# Designing a minibinder against ComEA

The target is competence protein ComEA from Pseudomonadota.

Target sequence: MININTADAATLAAGLQGVGVARAEEIIRYREAYGVFSSPDELTDVKGIGQATLDRNRAVITLE

Starting binder: MAELIARLKELIENPPPGLSPRALRIFKALLRDAQSLVAERERLEREAGGSARDRREPADNIGALERLARIAYRRIGQFLRAARRAQ

Modelled complex:
């Protein structure tokens, strides 16, 4: 399980299929600027992450 | 975008009861970023001479504006619901 509200960039990139270091850093920038995710669906608001990437990773994502 | 900016300004100036200081900080960050993207858009349009076909940089800015609007409307709804529950 990968906590998208607390994991660092290396953990996000290693744990999320289709997400490299650059996109992992975008996830962190998003949550620092605009607040933590309240659902996995919000990942598609992060630059460079689309619905297909979200759907592939839904089972490993946690917010806690 | 102008409507979103107006909503954010109103929420910041007249925050409803129960709105957290964190929510206000996020609204201020969203407002600042929306205004910056609009200003960047306006500058790029002046520099481009109005040619839409050669505006690759403005296309990136349009996508950023659309994404920020989506984020902003979601956060407004989330925090207003939370403020209401805190009543």
């Amino acid at each position: 399980m990968i906590n998208i509200n607390t994991a660092d960039a290396a953990t996000l990139a290693a744990g999320l299929q289709g997400v490299g270091v650059a996109r992992a850093e975008e996830i962190i920038r998003y949550r620092e600027a605009y607040g933590v995710f309240s659902s996995p669906d919000e990942l598609t608001d992060v630059k460079g992450i689309g619905q297909a990437t979200l759907d592939r990773n839904r089972a490993v994502i946690t917010l806690e | 975008m102008a409507e979103l900016i107006a909503r954010l300004k109103e929420l910041i100036e007249n925050p409803p009861p129960g709105l957290s200081p964190r929510a206000l900080r996020i609204f201020k960050a969203l407002l600042r970023d929306a205004q910056s993207l609009v200003a960047e858009r306006e500058r790029l349009e002046r520099e481009a001479g109005g040619s839409a076909r050669d505006r690759r940089e403005p296309a990136d800015n349009i996508g950023a504006l659309e994404r920020l609007a989506r984020i902003a409307y979601r956060r407004i709804g989330q925090f207003l619901r939370a403020a209401r529950r805190a009543q």

All structures and binding outcomes here are computed predictions, not laboratory measurements.

## Mutant 1

Q: Binder Ala29, on helix 2, grazes target Ala33, while Tyr73, on the binder's helix 3, makes no steady target contact. What do A29V and Y73R do?

A: Predicted binding is improved, and both swaps are kept. Val29 rests against target Ala33 and Tyr34. The added nonpolar contact may help, but neither swap can be credited alone.

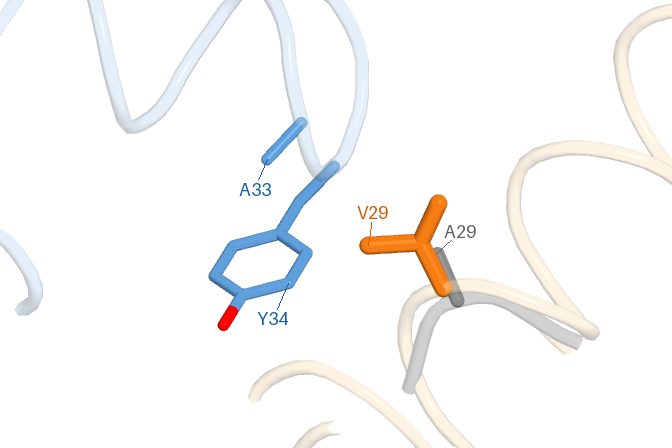
A29V beside target Ala33 and Tyr34, with the old side chain gray, the new one orange and target residues blue. Each close-up shows one of several predicted models, with close polar atoms joined by dashes; the discussion ignores those that don't recur across predictions.

## Mutant 2

Q: Binder Arg74, on helix 3, lies against target Glu42 and forms salt bridges with it and Asp45. How does R74L compare with the best design so far?

A: It is far less likely to bind, by the model, and is dropped. No reliable bound arrangement emerges. Leucine cannot pair with carboxylates, so losing the salt bridges is the likely cause.

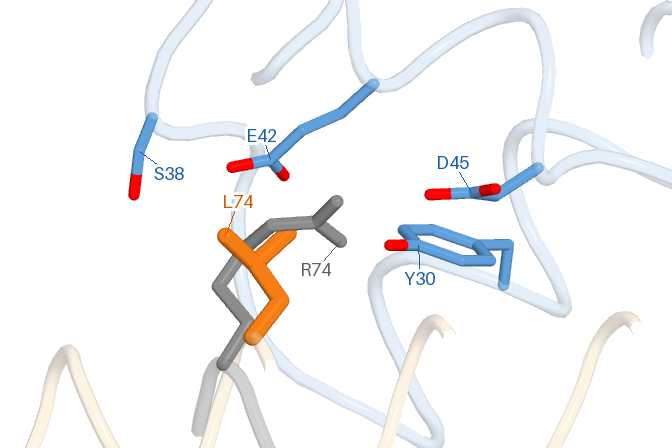
R74L with target Tyr30, Ser38, Glu42 and Asp45.

## Mutant 3

Q: Binder Arg25, on helix 2, only brushes target Glu32. What happens when R25E reverses its charge?

A: The swap improves predicted binding and is carried forward. Glu25 has no lasting target contact. Elsewhere, binder Arg22 gains a hydrogen bond to the backbone of target Glu32, and binder Arg75 loses one to target Tyr30. The benefit may be indirect; these contacts do not clearly explain it.

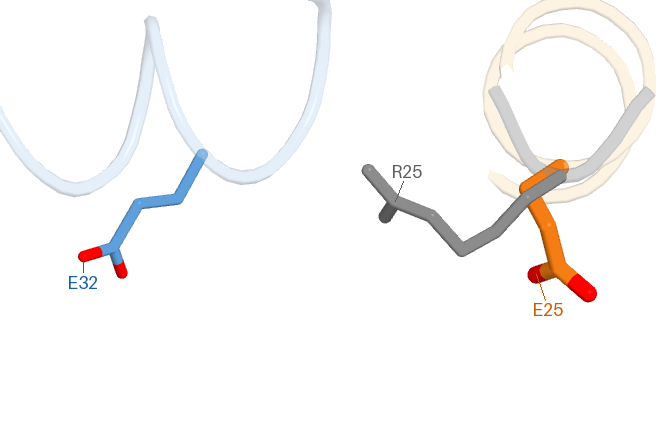
R25E with target Glu32.

## Mutant 4

Q: Binder Arg22 bonds to the target's Glu32 backbone, Val29 sits on target Ala33 and Tyr34, and Leu68 meets that tyrosine from helix 3. What follows from R22Q, V29I and L68V?

A: Predicted binding is reduced, so the swaps are discarded. Gln22 loses the backbone bond, Ile29 keeps the same neighbors and Val68 hardly reaches the tyrosine, although binder Arg75 regains its bond to target Tyr30. Looser packing around target Tyr34 is one possible cause.

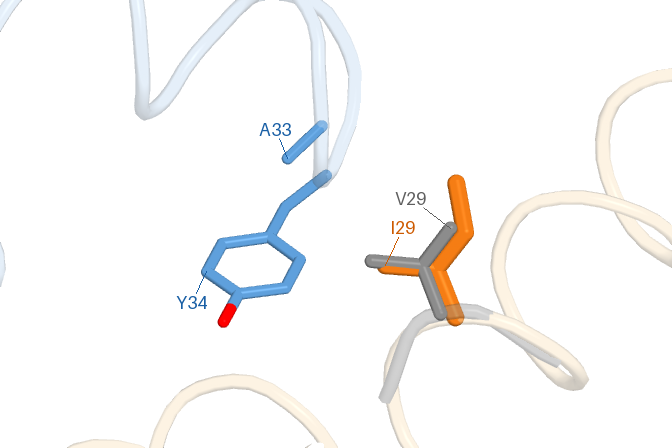
V29I with target Ala33 and Tyr34.

## Mutant 5

Q: On binder helix 3, Arg70 pairs with target Asp45, and Ile71 contacts target Tyr30, Tyr34 and Asp45. Binder Arg75 pairs with target Glu42 and hydrogen-bonds to the target backbone at Tyr34, Gly35 and Val36. How do R70V, I71E and R75N fare?

A: They sharply reduce predicted binding and are not kept. The model cannot place the binder with confidence. Removing positive charges while adding a negative one probably suits this acidic surface poorly.

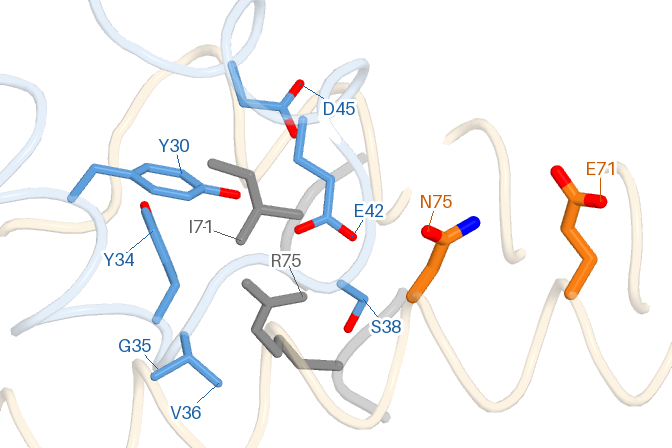
R75N and I71E with target Tyr30, Tyr34, Glu42 and Asp45.

## Mutant 6

Q: Binder Asp33, on helix 2, hydrogen-bonds to target Tyr34. What does lengthening it with D33E do?

A: By the model, this mutant is less likely to bind, so Asp33 stays. Glu33 keeps the bond and also leans on the tyrosine, but binder Val29 loses its packing against target Ala33. The extra length may nudge the helix out of position.

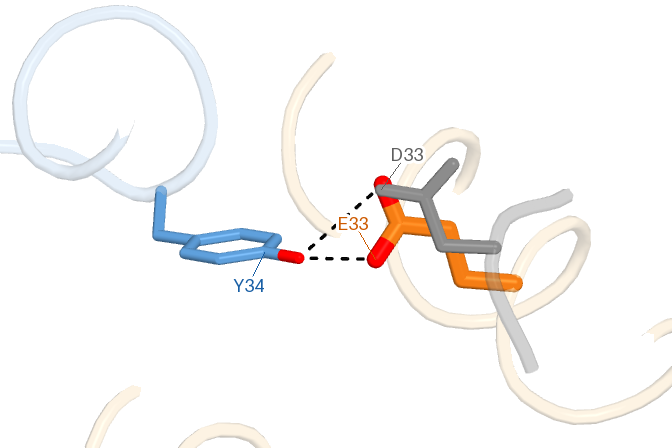
D33E with target Tyr34.

## Mutant 7

Q: Binder Ile71 nestles against target Tyr30, Tyr34 and Asp45, while Arg75 holds target Glu42 and the backbone around Gly35. What comes of I71M with R75N?

A: Predicted binding is greatly reduced, and neither swap is retained. There is no dependable complex to inspect. Short, neutral asparagine probably cannot replace arginine's bonds, though methionine may also fit badly.

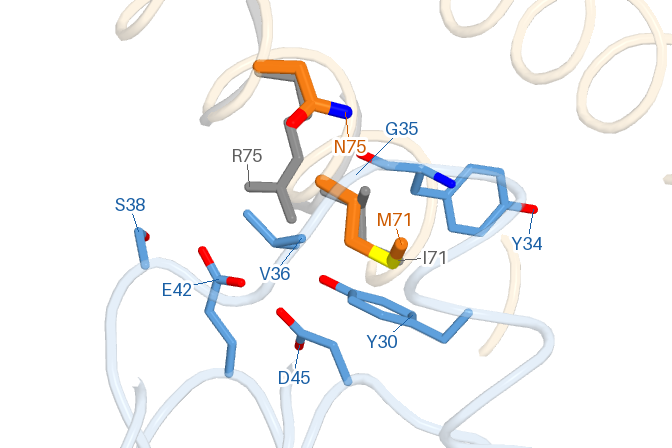
R75N and I71M overlaid on the earlier pose, near target Tyr30, Tyr34, Glu42 and Asp45.

## Mutant 8

Q: Binder Arg74 pairs with target Glu42 and Asp45, and its neighbor Arg75 with Glu42 and the target backbone. What is the effect of R74H and R75Q?

A: The model rates binding much less likely and settles on no convincing pose, so both arginines remain. Histidine and glutamine can form hydrogen bonds, but presumably lack the reach and steady positive charge suited to these acids.

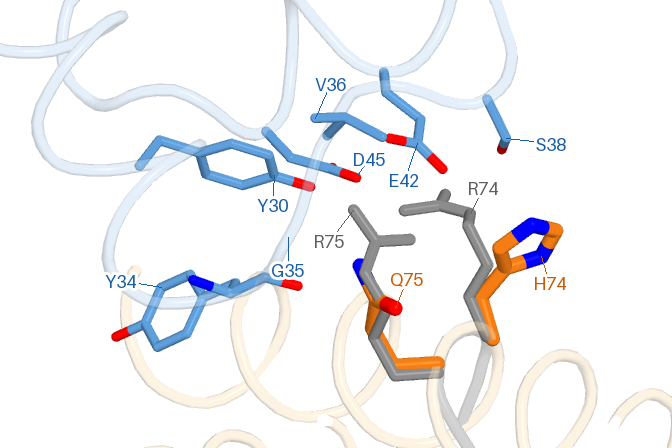
R75Q and R74H overlaid on the earlier pose, near target Gly35, Glu42 and Asp45.

## Mutant 9

Q: Binder Val29 lies against target Ala33 and Tyr34. What if V29A restores the starting residue?

A: Predicted binding is essentially unchanged, and the best design so far keeps valine. Ala29 only skims those residues, while binder Arg75 recovers its hydrogen bond to target Tyr30. Valine's extra packing seems to matter little here, or the recovered bond offsets its loss.

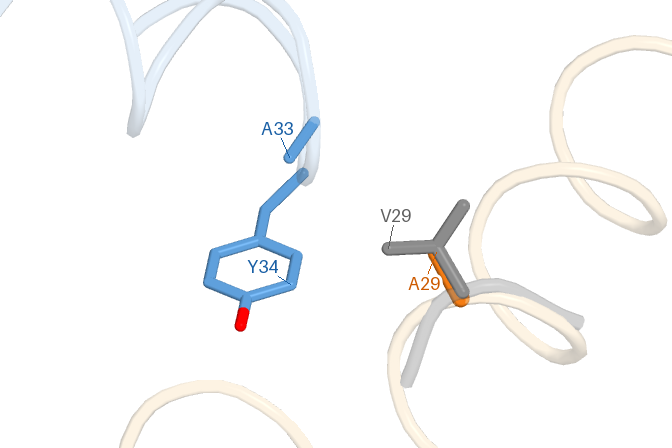
V29A with target Ala33 and Tyr34.

## Mutant 10

Q: Binder Val29 touches target Ala33 and Tyr34, while Arg74 and Arg75 between them engage target Glu42, Asp45 and the backbone around Gly35. Where do V29Y, R74K and R75H lead?

A: They lead to a large reduction in predicted binding and are set aside. The binder's placement becomes uncertain. Lysine keeps the charge without arginine's broad hydrogen-bonding group, histidine is mostly neutral, and tyrosine adds bulk; any could contribute.

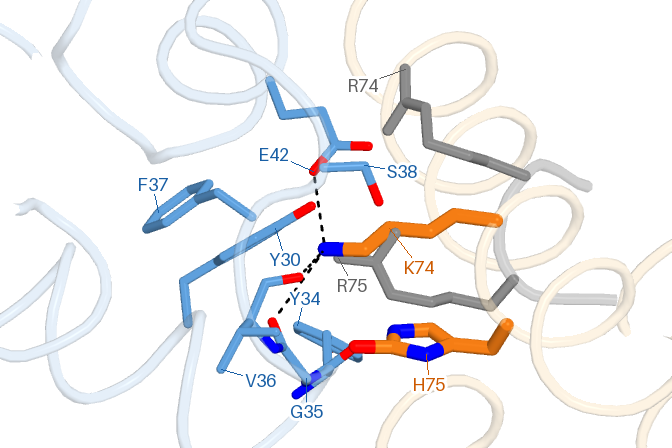
R75H and R74K with target Tyr34, Gly35, Val36 and Glu42.

## Mutant 11

Q: Binder Arg22 bonds to the backbone of target Glu32, and binder Arg70 forms a salt bridge with target Asp45. How does the design respond to R22E and R70K?

A: It becomes far less likely to bind, by the model, and both swaps are dropped. No trustworthy pose is found. Glu22 might repel target Glu32, or lysine might pair less well with the aspartate.

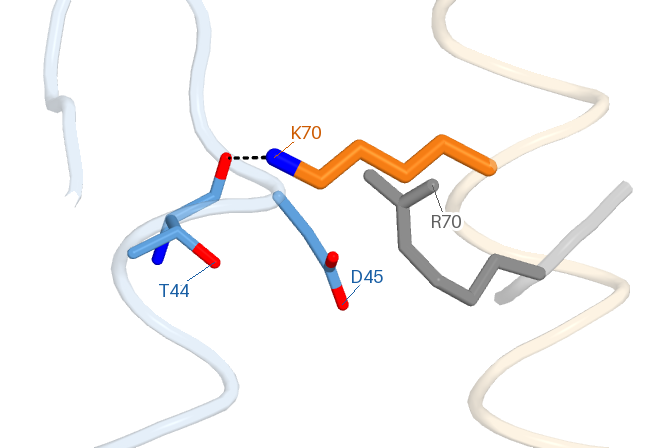
R70K with target Thr44 and Asp45.

## Mutant 12

Q: Binder Gln78, on helix 3, starts out hydrogen-bonded to target Ser38 and Glu42 but has no steady contact in the best design so far. What does Q78E do?

A: This mutant is more likely to bind, by the model, and becomes the best design so far. Glu78 hydrogen-bonds to Ser38 in a target loop. A carboxylate is a good partner for a hydroxyl, which may outweigh the like charge of nearby target Glu42.

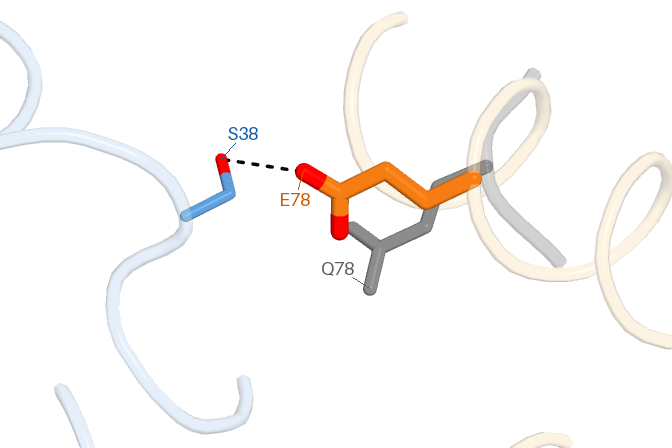
Q78E with target Ser38.

## Mutant 13

Q: Binder Phe27 (helix 2) and Ile62 (helix 3) make no stable target contacts, while Ile71 touches target Tyr30, Tyr34 and Asp45. What results from F27L, I62R and I71V?

A: Predicted binding is improved, and all three swaps carry forward. Val71 stays on the tyrosines but no longer presses on the aspartate; Leu27 and Arg62 form no lasting target contacts. Valine may give that acid more room, or the added positive charge may help from a distance, but the effects cannot be separated.

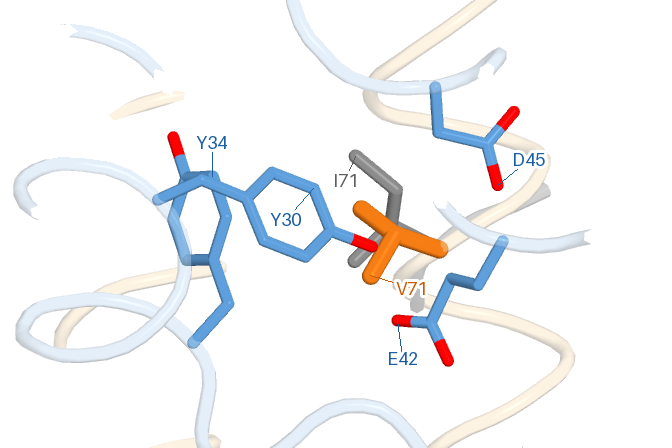
I71V with target Tyr30, Tyr34, Glu42 and Asp45.

## Mutant 14

Q: Binder Leu30, on helix 2, and Val71 both contact target Tyr34, with the valine also meeting target Tyr30. What about L30H and V71F?

A: Binding is much less likely, by the model, so neither is adopted. No clear docking position emerges. Histidine brings polarity to a nonpolar contact, and phenylalanine may be too bulky beside the tyrosines.

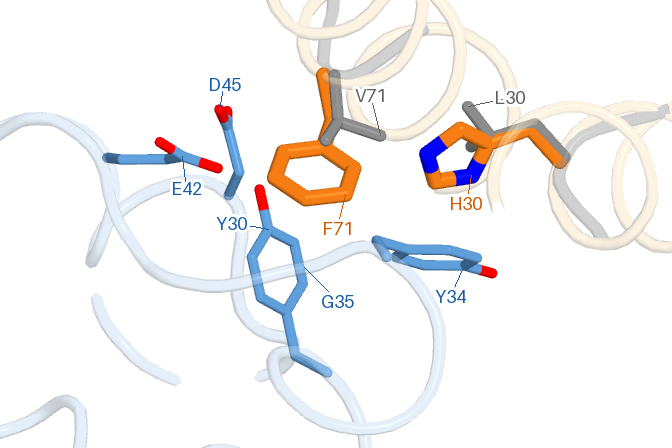
V71F and L30H overlaid on the earlier pose, near target Tyr30 and Tyr34.

## Mutant 15

Q: Along binder helix 3, Arg67 lies on target Asp45 and Lys47, Val71 on the target tyrosines, and Arg75 bonds to target Glu42 and nearby backbone. How do R67K, V71L and R75P perform?

A: Predicted binding falls steeply, with no reliable complex, and the mutant is discarded. Proline is a plausible culprit because it removes arginine's bonds and tends to break helices, although the other swaps may share responsibility.

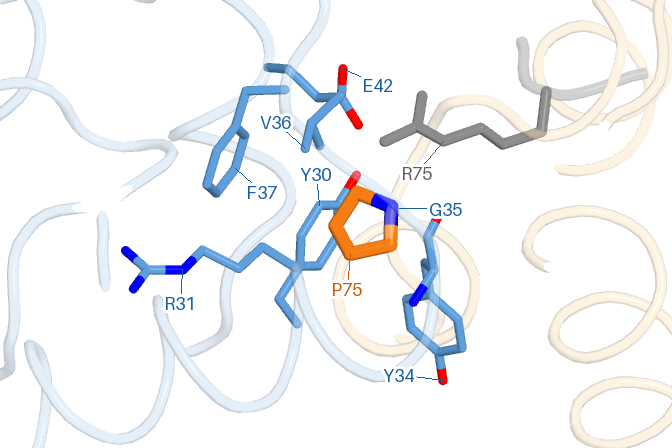
R75P overlaid on the earlier pose, near target Tyr34, Gly35, Val36 and Glu42.

## Mutant 16

Q: Binder Arg22 donates a hydrogen bond to the backbone of target Glu32. What happens with R22K alone?

A: The mutant is about as likely to bind, by the model, and Arg22 stays. Lys22 makes no persistent target contact, which suggests the backbone bond is dispensable, at least while the positive charge remains.

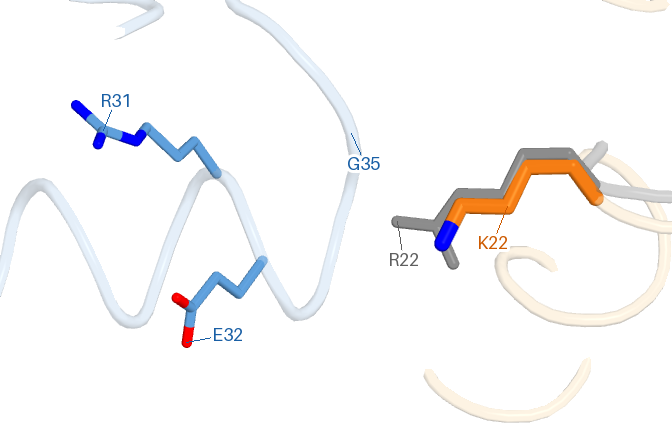
R22K with target Arg31, Glu32 and Gly35.

## Mutant 17

Q: Target Tyr34 rests against binder Leu30 and hydrogen-bonds to binder Asp33, while target Asp45 pairs with binder Arg70. What do L30A, D33E and R70W bring?

A: They greatly reduce predicted binding and are left behind. The bound arrangement is unresolved. D33E is already unfavorable alone in mutant 6; shrinking the leucine and removing the salt bridge probably add to the cost.

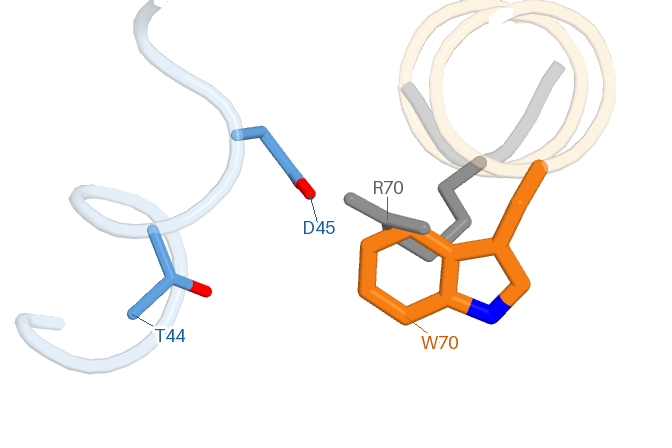
R70W overlaid on the earlier pose, near target Thr44 and Asp45.

## Mutant 18

Q: Binder Asp33 hydrogen-bonds to target Tyr34, and binder Arg67 stretches across target Asp45 and Lys47. How does D33F with R67Q turn out?

A: By the model, the pair makes binding far less likely, and it is not kept. The binder finds no well-defined position. Phenylalanine cannot replace aspartate's hydrogen bond, and glutamine removes a positive charge near an acid, so both may hurt.

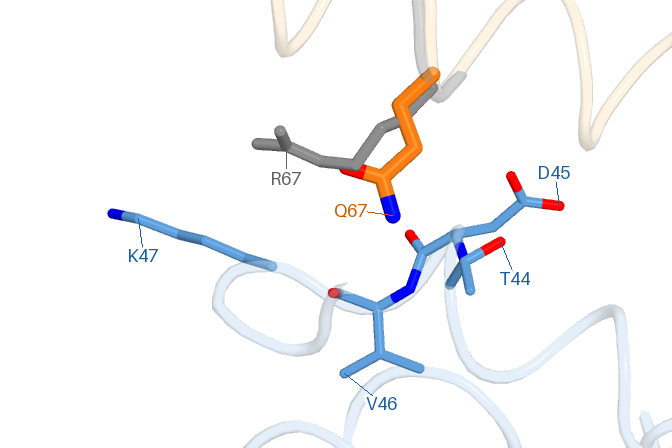
R67Q overlaid on the earlier pose, near target Asp45 and Lys47.

## Mutant 19

Q: Binder Arg67 contacts target Asp45 and Lys47, while binder Arg75 links target Glu42 to the backbone from Tyr34 to Val36. What do R67H and R75W do?

A: Predicted binding is heavily reduced, and the best design so far stands. No credible pose appears. Tryptophan offers size but probably cannot reproduce arginine's charge pairing and backbone bonds; histidine may contribute too.

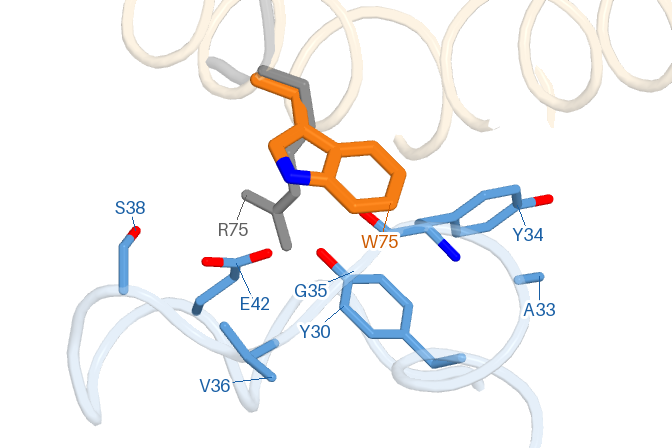
R75W overlaid on the earlier pose, near target Tyr34, Gly35, Val36 and Glu42.

## The final design and what the predictions favor

The overall best design is mutant 13: MAELIARLKELIENPPPGLSPRALEILKVLLRDAQSLVAERERLEREAGGSARDRREPADNRGALERLARVARRRIGEFLRAARRAQ

It carries R25E, F27L, A29V, I62R, I71V, Y73R and Q78E and is far more likely to bind than the starting design, by the model. Its confidently predicted interface also includes a salt bridge from binder Asp60 to target Lys47.

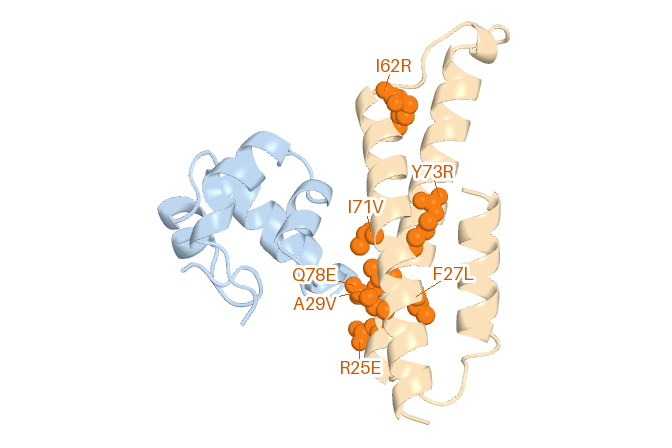
The final complex, with the target pale blue, the binder pale orange and side chains that differ from the start as orange spheres.

The predictions favor a snug nonpolar surface around target Tyr34, supplied by binder Ile26, Leu30, Leu68 and Val71, with the short Asp33 providing a hydrogen bond. Binder position 29 accepts alanine or valine, and position 22 arginine or lysine. Glutamate is favored at binder position 25, and at 78, where it reaches target Ser38.

Facing target Glu42 and Asp45, the predictions favor arginines at binder positions 67, 70, 74 and 75, the last also bonding to the target backbone. Every mutant replacing one fares far worse, though only Arg74 is tested alone. The predictions argue against removing these arginines or lengthening binder Asp33 and, more tentatively, against putting bulky or polar side chains in the nonpolar patch.